User: How does this 74-residue minibinder sit on its target, a chemotaxis phosphatase CheX-like domain-containing protein from Acidobacteriota?

Target: MRLDFVKIFVDSTALMFRELIGPTVEVPSIAMKPSPVASREVMAIIGLAGEAQGRVIFDMDLFTAVQLAGHLLGEPSPGMTPLVRSSIAELASMAIGRAISQINDCGTKINMTPPTVITGANLVSYDQCFETLVAPIATAYGEVRVNITIQDLD

Starting binder: FIGFKDDENGRYRVEDLAKGVEFTLIITKKDGKIYVDVYDPEKNPLHEDVYIDVLREQFGIDVDDPDVTYRVVN

Structure prediction before any mutation:
């Protein structure tokens, strides 16, 4: 597990939320959790490839996703719509894209996939290495958890 | 991989942002077999590669596995 990269992903995500919704964004702790990791109703999934591999999952409840999307779009959403899902995907891409640029500038070449957004009930995620770092990010609209697995290819 | 806990059926709404494809998956696991139904109201045959890729990459499900029953429901 590349814990130095995990910190970069978490800090970039927290910074993005502070820029978008204000300075009251906090990251109380980072915890290592075994697989499977229980999730909430909304996942935005970004794959990581290159000299390191893994993925990042942003998970949140339905209400938080709708509220965040409404803030980004400048108008309330009636619920979980395609536009809400696209907005959450854009949030995830911005946060991870900044982190990847920072990691690449330090000499480790990685890239990201476009996001996949999945919504459902009783979601879990599995990882082959059985360890995932989970950072809850407290926002004014609710908690967004950043679930990170990343390791070197050798 | 994505999964579900304690349910015979998992219902998922999926959006693949690279291809701009949305669809609904119903995944049932029974007696060591996996049943996958795909619902996409656009009925575009070019979307099938996206369903297969999402199932493989996100759910760990290979539609060619003999223990998997896969269909696109219109």
């Amino acid at each position: 597990m590349r814990l130095d990269f995990v910190k970069i992903f978490v800090d970039s995500t927290a910074l993005m939320f502070r820029e978008l919704i204000g300075p009251t964004v906090e990251v109380p702790s980072i915890a290592m959790k075994p697989s499977p990791v229980a999730s909430r109703e909304v996942m935005a999934i970004i794959g990581l490839a290159g000299e390191a591999q893994g993925r990042v999952i942003f998970d949140m409840d339905l209400f938080t996703a709708v509220q965040l999307a409404g803030h980004l779009l400048g108008e309330p959403s009636p619920g979980m719509t395609p536009l809400v899902r696209s907005s959450i995907a854009e949030l995830a891409s911005m946060a991870i894209g900044r982190a990847i640029s920072q990691i690449n500038d330090c000499g480790t070449k990685i890239n990201m996939t476009p996001p996949t957004v999945i919504t459902g009930a009783n979601l879990v995620s599995y990882d082959q290495c059985f360890e995932t770092l989970v950072a809850p990010i407290a926002t004014a609209y609710g908690e967004v958890r950043v679930n990170i697995t990343i390791q070197d290819l050798d | 991989f994505i999964g579900f806990k304690d349910d015979e059926n998992g219902r998922y709404r999926v959006e693949d942002l690279a291809k701009g494809v949305e669809f609904t998956l119903i995944i049932t696991k029974k007696d060591g077999k996996i049943y996958v139904d795909v619902y996409d109201p656009e009925k575009n045959p070019l979307h099938e590669d996206v369903y297969i890729d999402v199932l493989r990459e996100q759910f760990g499900i290979d539609v060619d596995d003999p223990d998997v029953t896969y269909r696109v429901v219109n």

Advisor: Its first strand makes backbone hydrogen bonds to target Asn122, Val124 and Tyr126, and its second to target Pro115, Val117 and Thr119. Binder side chains cover the target's hydrophobic Met43, Ile45 and Ile118, while glutamates pair with Arg85 on a target helix. All structures here are computed, and binding effects are predicted from those models rather than measured.

User: Binder Gly3 pairs with target Val124, and Tyr12 rests on target Ile118 and Leu123. Glu15 salt-bridges target Arg85 and hydrogen-bonds to Ser86 and Val117. Is Gly3→Ala/Tyr12→Thr/Glu15→Arg bad news for binding?

Advisor: Yes, the prediction is worse, with no reliable placement. Arg15 may be repelled by target Arg85, and the smaller Thr12 may lose packing.

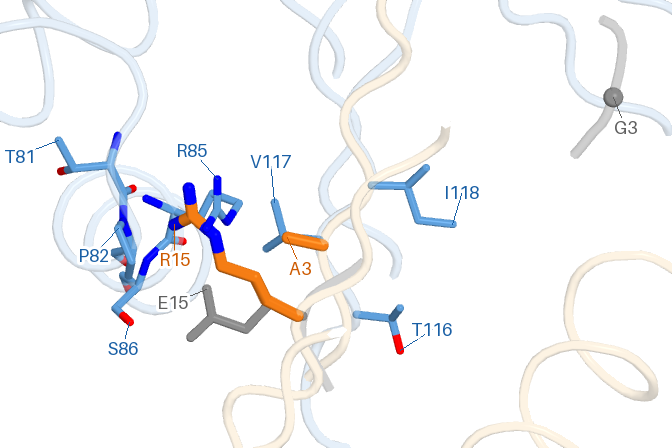
Glu15→Arg/Gly3→Ala overlaid on the earlier pose near target Arg85 and Ser86, with old side chains gray, new ones orange and target residues blue. Throughout, dashed lines are the polar contacts of just the one model drawn; the description keeps to bonds found in a majority of the models.

User: Binder Phe4 grazes target Asn122 and Val124, and Glu15 has its salt bridge. How does Phe4→His/Glu15→His stack up against the start?

Advisor: Ahead on predicted binding, so it becomes the incumbent, the base for further swaps. His4 hydrogen-bonds to target Ala121's backbone and meets Asn122, while His15 lies against target Arg85 and Ser86. Histidine's flat, polar ring may help at either site.

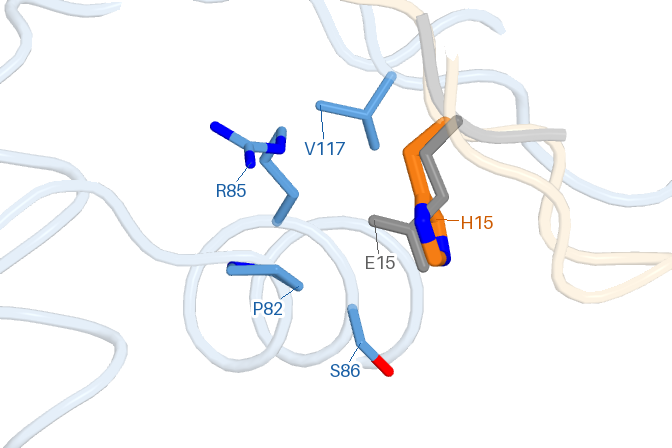
Glu15→His beside target Arg85 and Ser86.

User: Binder Arg13 pairs with target Thr119 beside the like-charged Arg85, and Phe59 touches target Ile118. Does Arg13→Trp/Phe59→Trp weaken binding?

Advisor: Yes, sharply in the prediction, and no convincing arrangement emerges. Either tryptophan may be too bulky.

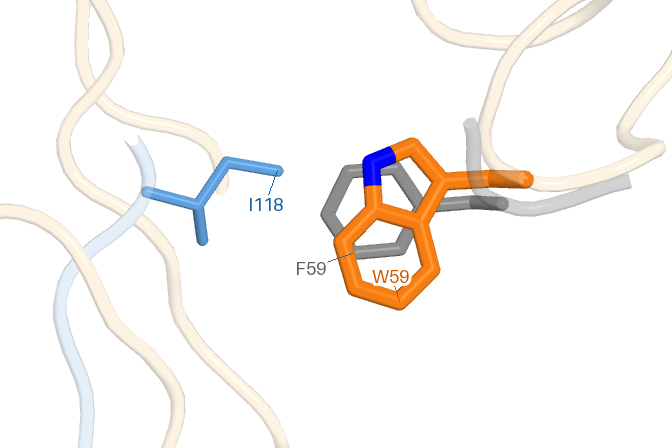
Phe59→Trp overlaid on the earlier pose near target Ile118.

User: Binder Gly3 bonds to target Val124, and Asp16 skims target Pro115 and Thr116. Does Gly3→Ala/Asp16→Ala improve binding?

Advisor: Yes, predicted binding rises greatly, making this the incumbent. Ala3 keeps the backbone bond, and Ala16 brushes target Val117 and Ile118. The second strand slides along: His15 replaces Arg13 opposite target Thr119, and Arg13 leaves target Arg85. Removing aspartate's charge may permit this shift toward a hydrophobic surface, though neither swap is tested alone.

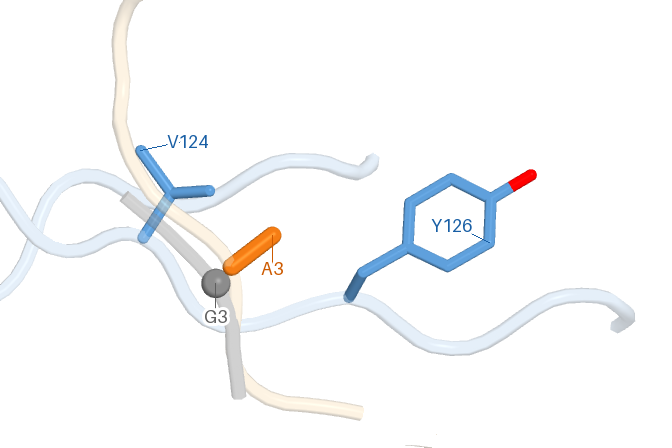
Gly3→Ala beside target Val124 and Tyr126.

User: Binder Leu17 now lies on target Arg85 and Ser86 and pairs with Val117. Glu22 touches target Pro82 and salt-bridges Arg85. Is Leu17→Glu/Glu22→Arg worth pursuing?

Advisor: No, it is predicted to bind far worse. Glu17 hydrogen-bonds to target Ser86 and Arg22 still touches target Pro82, but losing the leucine packing and salt bridge probably outweighs that.

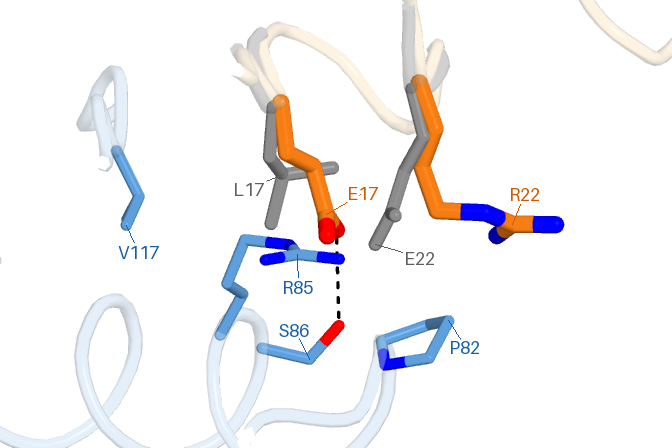
Leu17→Glu/Glu22→Arg beside target Pro82, Arg85 and Ser86.

User: Binder Phe1 contacts target Tyr126 and Gln128, Val14 meets target Leu123, and Val54 grazes target Ile118. True or false: Phe1→Tyr/Val14→Ile/Val54→Ser makes a weaker binder.

Advisor: True, much weaker as modelled, with no dependable placement. The contacts don't reveal why.

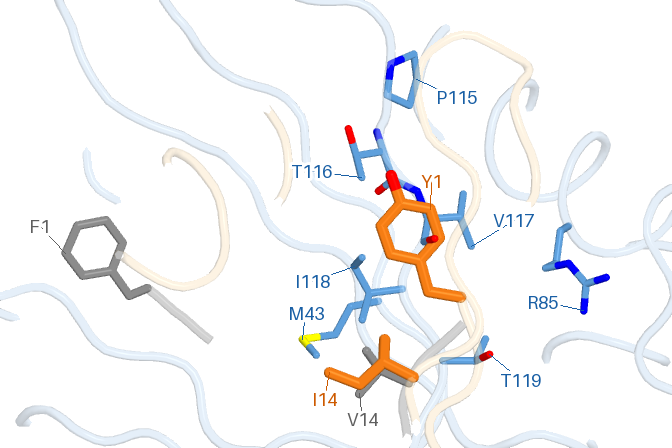
Phe1→Tyr/Val14→Ile overlaid on the earlier pose, with target Met43 and Ile118.

User: Binder Ala16 brushes target Val117 and Ile118, and Leu17 covers target Arg85 and Ser86. Is Ala16→Phe/Leu17→Met bad news?

Advisor: Yes, predicted binding is far worse and the pose is uncertain. A ring at binder position 16 may crowd the paired strands.

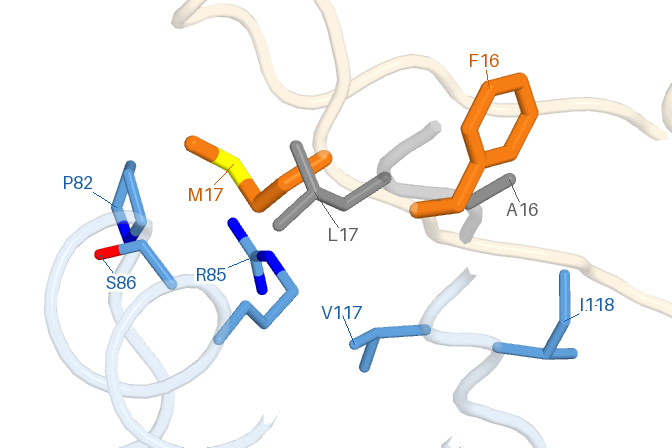
Ala16→Phe/Leu17→Met overlaid on the earlier pose near target Arg85 and Ile118.

User: Binder His15, Leu17 and Glu22 engage target Arg85 by hydrogen bond, packing and salt bridge, respectively. How does His15→Glu/Leu17→Tyr/Glu22→Phe compare with the incumbent?

Advisor: Roughly level in predicted binding, so the incumbent stays. Glu15 now salt-bridges target Arg85, and both new rings lie against that arginine, perhaps compensating for the lost Glu22.

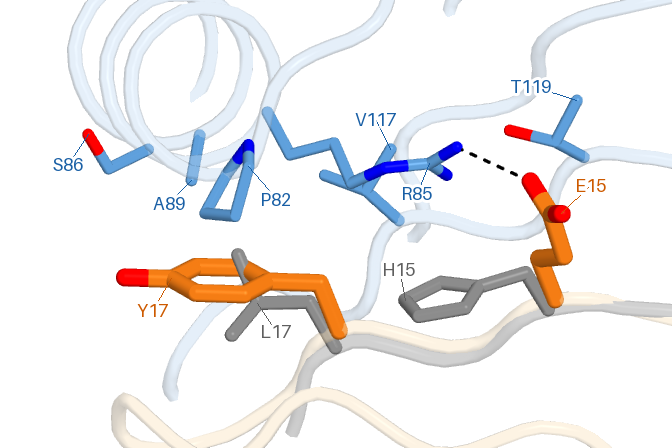
Leu17→Tyr/His15→Glu beside target Arg85, Ser86 and Val117.

User: Binder Phe1 pairs with target Tyr126 and touches Gln128, while Gln58 rests on target Ile45. Does Phe1→Leu/Gln58→Tyr weaken binding?

Advisor: Yes, computed binding falls. Leu1 packs against target Tyr126 and Tyr58 adds target Thr116 and Ile118, but binder Val14 loses target Leu123. The added contacts may come at the expense of neighboring packing.

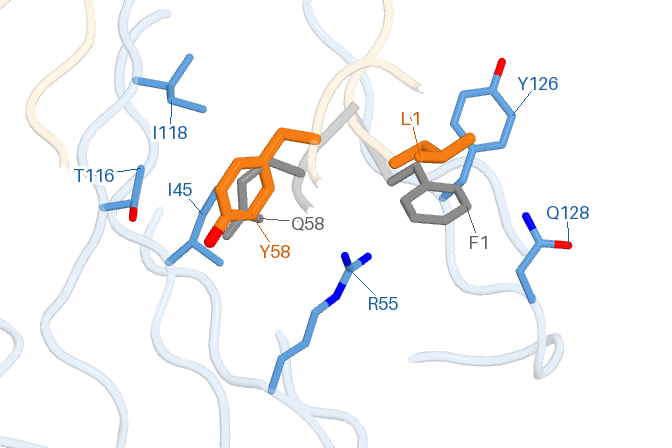
Phe1→Leu/Gln58→Tyr with target Ile45, Ile118 and Tyr126.

User: Binder His15 hydrogen-bonds to target Arg85 and Thr119, and Val54 skims target Ile118. Does His15→Leu/Val54→Gly bind better?

Advisor: No, far worse by prediction, without a trustworthy pose. Leucine's side chain cannot hydrogen-bond, and glycine may loosen the binder's helix.

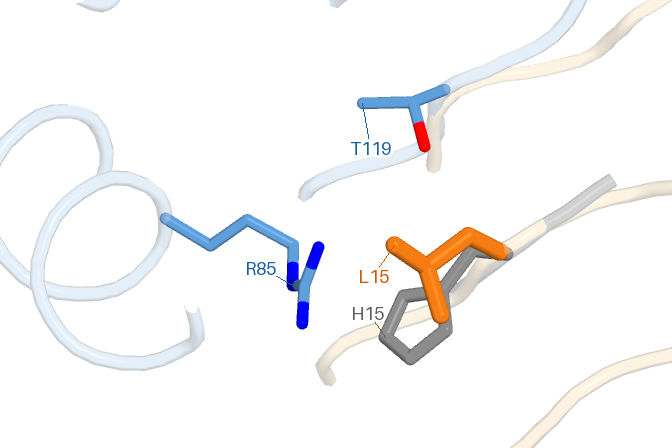
His15→Leu overlaid on the earlier pose near target Arg85 and Thr119.

User: Binder His4 touches target Asn122, Ala16 grazes target Val117 and Ile118, and Gln58 meets target Ile45. Is His4→Phe/Ala16→Tyr/Gln58→Glu worth pursuing?

Advisor: No, this candidate is expected to bind much worse and cannot be placed reliably. Bulk at binder position 16 or charge beside target Ile45 could be responsible.

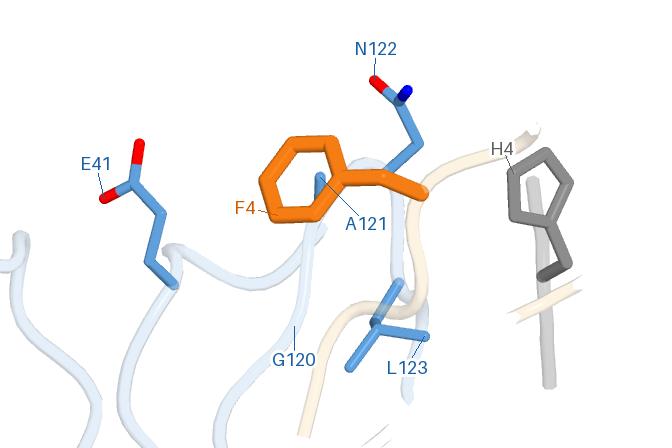
His4→Phe overlaid on the earlier pose near target Asn122 and Leu123.

User: Binder Gln58 and Phe59 rest on target Ile45 and Ile118, respectively. True or false: Gln58→His/Phe59→Gly weakens binding.

Advisor: True, the predicted loss is large. His58 reaches target Ile45 and Thr116, but Gly59 makes no lasting contact. Removing the ring probably uncovers hydrophobic surface, and glycine may destabilize the helix.

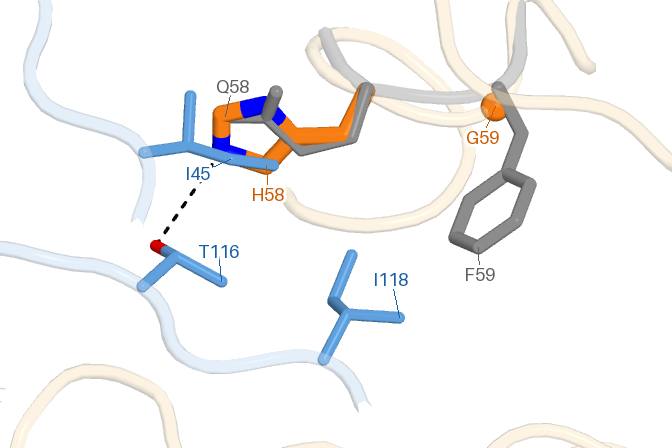
Gln58→His/Phe59→Gly beside target Ile45, Thr116 and Ile118.

User: Binder Ala3 pairs with target Val124, and His15 bonds to target Arg85 and Thr119. Is Ala3→Gly/His15→Glu bad news?

Advisor: No, neither good nor bad in the prediction, and the incumbent stays. The backbone bonds persist, and a salt bridge to target Arg85 seems to substitute for histidine's hydrogen bond.

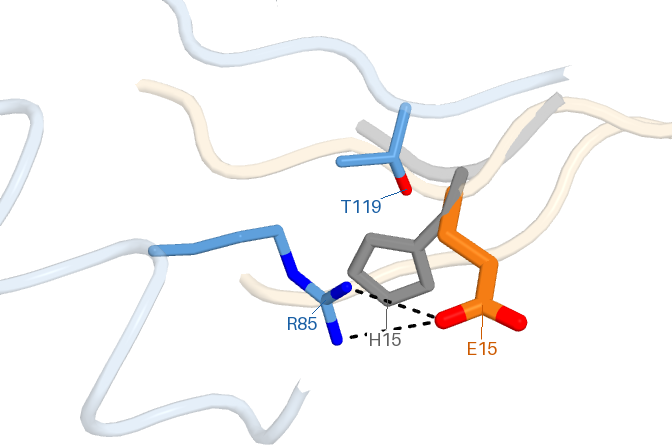
His15→Glu beside target Arg85 and Thr119.

User: Binder Leu17 and Glu22 engage target Arg85, and Ala18 touches target Thr116. How does Leu17→Gln/Ala18→Phe/Glu22→Phe stack up?

Advisor: Far behind on predicted binding, with no settled pose. Phe22 is tolerated alongside Glu15 and Tyr17, so it may lack their compensation here, or the other swaps may fit poorly.

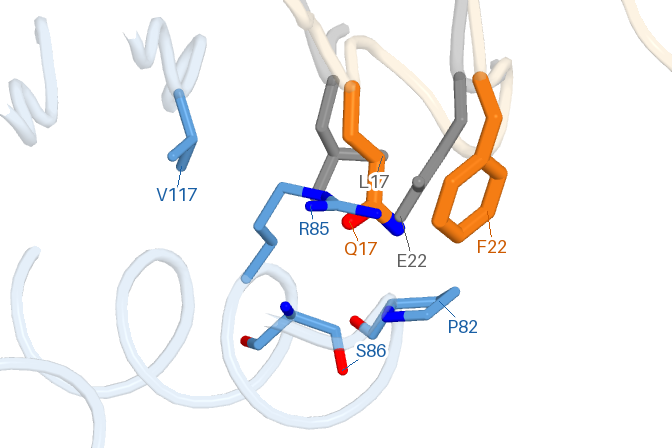
Leu17→Gln/Glu22→Phe overlaid on the earlier pose near target Pro82 and Arg85.

User: Binder Ala3 pairs with target Val124, His4 touches target Asn122, and the loop residue Glu8 has no consistent partner. Does Ala3→Gly/His4→Phe/Glu8→Asp weaken binding?

Advisor: No, it strengthens predicted binding and becomes the incumbent. Gly3 keeps its bond and Asp8 stays unengaged. Phe4 takes over target Leu123 from binder Ile2, Tyr12 and Val14. That hydrophobic match may help, which would point to the other swaps in the earlier Phe4 candidate's loss.

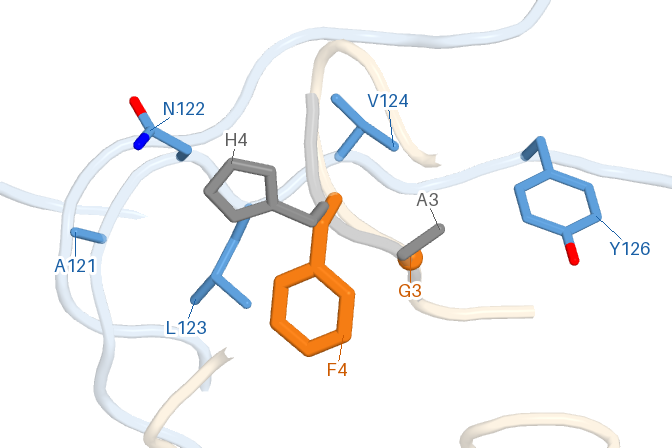
His4→Phe/Ala3→Gly beside target Leu123 and Val124.

User: Binder Gly3 bonds to target Val124, and Ala16 skims target Val117 and Ile118. Does Gly3→Pro/Ala16→Leu improve binding?

Advisor: No, modelled binding drops steeply. Pro3 touches target Ser125 and Tyr126, and Leu16 meets target Ile118, but backbone bonds to target Val124 and Asn122 vanish. Proline lacks an amide hydrogen and probably disrupts the pairing.

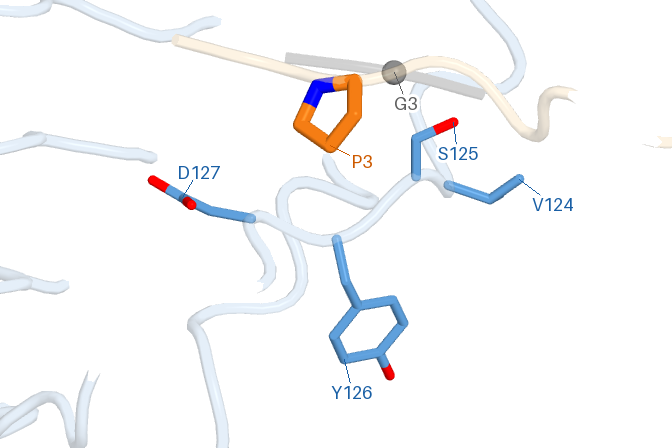
Gly3→Pro beside target Val124, Ser125 and Tyr126.

User: Binder Ile2 nestles against target Met43, Ile45 and Ser125, while Gly3 pairs with target Val124. Is Ile2→Trp/Gly3→Val worth pursuing?

Advisor: No, its predicted binding is much worse. Trp2 reaches target Arg55 and Ile57, but the bonds to target Val124 and Asn122 disappear. The extra bulk may pry the strands apart.

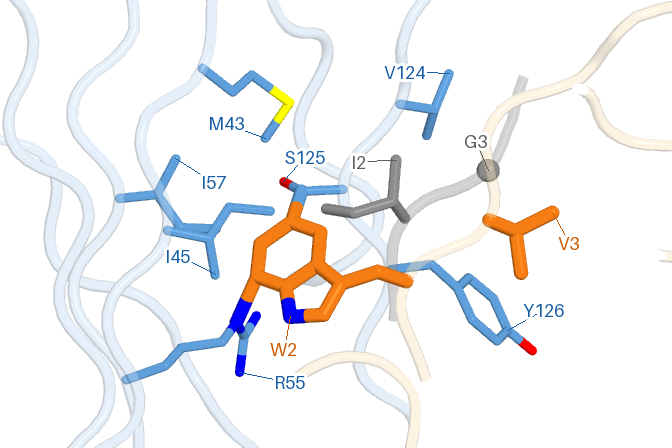
Ile2→Trp/Gly3→Val with target Met43, Arg55, Ile57 and Val124.

User: Binder Ile2 has those same partners, and Leu17 covers target Arg85, Ser86 and Val117. True or false: Ile2→Val/Leu17→Thr makes a weaker binder.

Advisor: True, according to the prediction. Val2 retains only target Met43. Thr17 hydrogen-bonds to target Arg85 while binder His15 stops doing so. Both smaller side chains likely sacrifice useful packing.

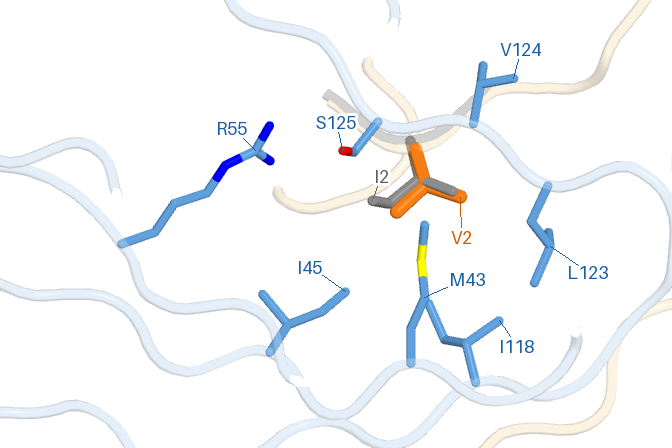
Ile2→Val beside target Met43, Ile45 and Ser125.

User: Binder Ile2 and Phe59 cover the target's hydrophobic patch, and His15 bonds to target Arg85 and Thr119. Is Ile2→Val/His15→Trp/Phe59→Gln bad news?

Advisor: Yes, predicted binding is far worse, with no credible placement. Reduced hydrophobic cover and crowding by Trp15 could both contribute.

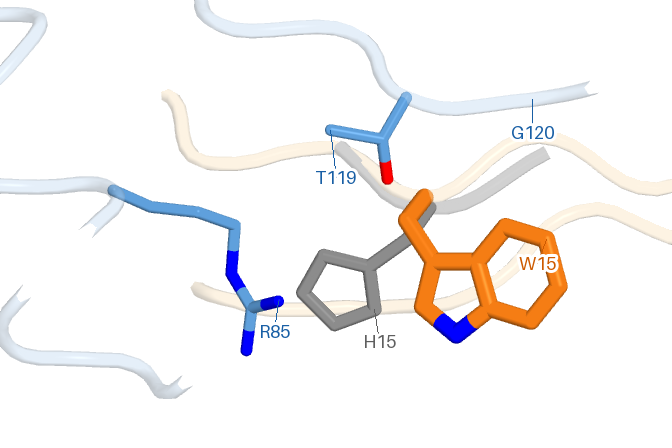
His15→Trp overlaid on the earlier pose near target Arg85 and Thr119.

User: Which candidate is best overall, and what does this target want?

Advisor: The Ala3→Gly/His4→Phe/Glu8→Asp candidate, with a confidently modelled interface and far better predicted binding than the start. Positions 3 and 4 have reverted, leaving Glu8→Asp/Glu15→His/Asp16→Ala as the net change.

Final binder: FIGFKDDDNGRYRVHALAKGVEFTLIITKKDGKIYVDVYDPEKNPLHEDVYIDVLREQFGIDVDDPDVTYRVVN

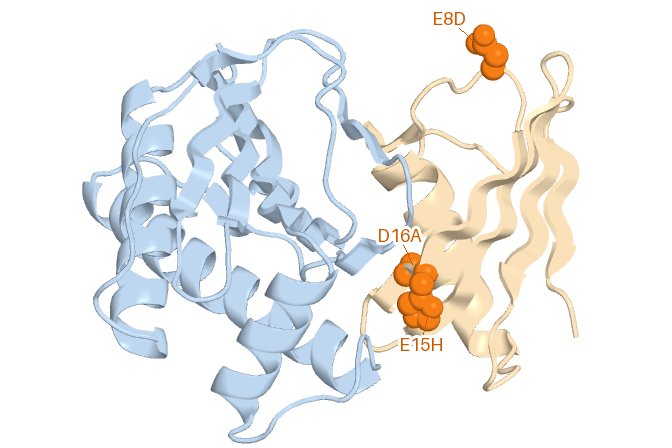
The final complex, with the target pale blue, the binder pale orange and side chains that differ from the start as orange spheres.

The predictions favor intact backbone pairing: binder Phe1, Gly3 and Lys5 with target Tyr126, Val124 and Asn122, and binder His15 and Leu17 with target Thr119 and Val117. Small residues seem to suit this, with glycine or alanine at binder position 3 and alanine at 16.

They also favor covering the target's hydrophobic residues, with Ile2 on target Met43 and Ile45, Gln58 also on Ile45, Phe4 on target Leu123, and Val14 and Phe59 on target Ile118. Target Arg85 appears to want both polar partners and packing: histidine or glutamate at binder position 15, supported by Leu17 and Glu22.

They disfavor proline or valine at binder position 3, bulk at 16, arginine at 15 or 22, and replacing Ile2 or Phe59. Because these swaps all come in combinations, each preference remains an inference.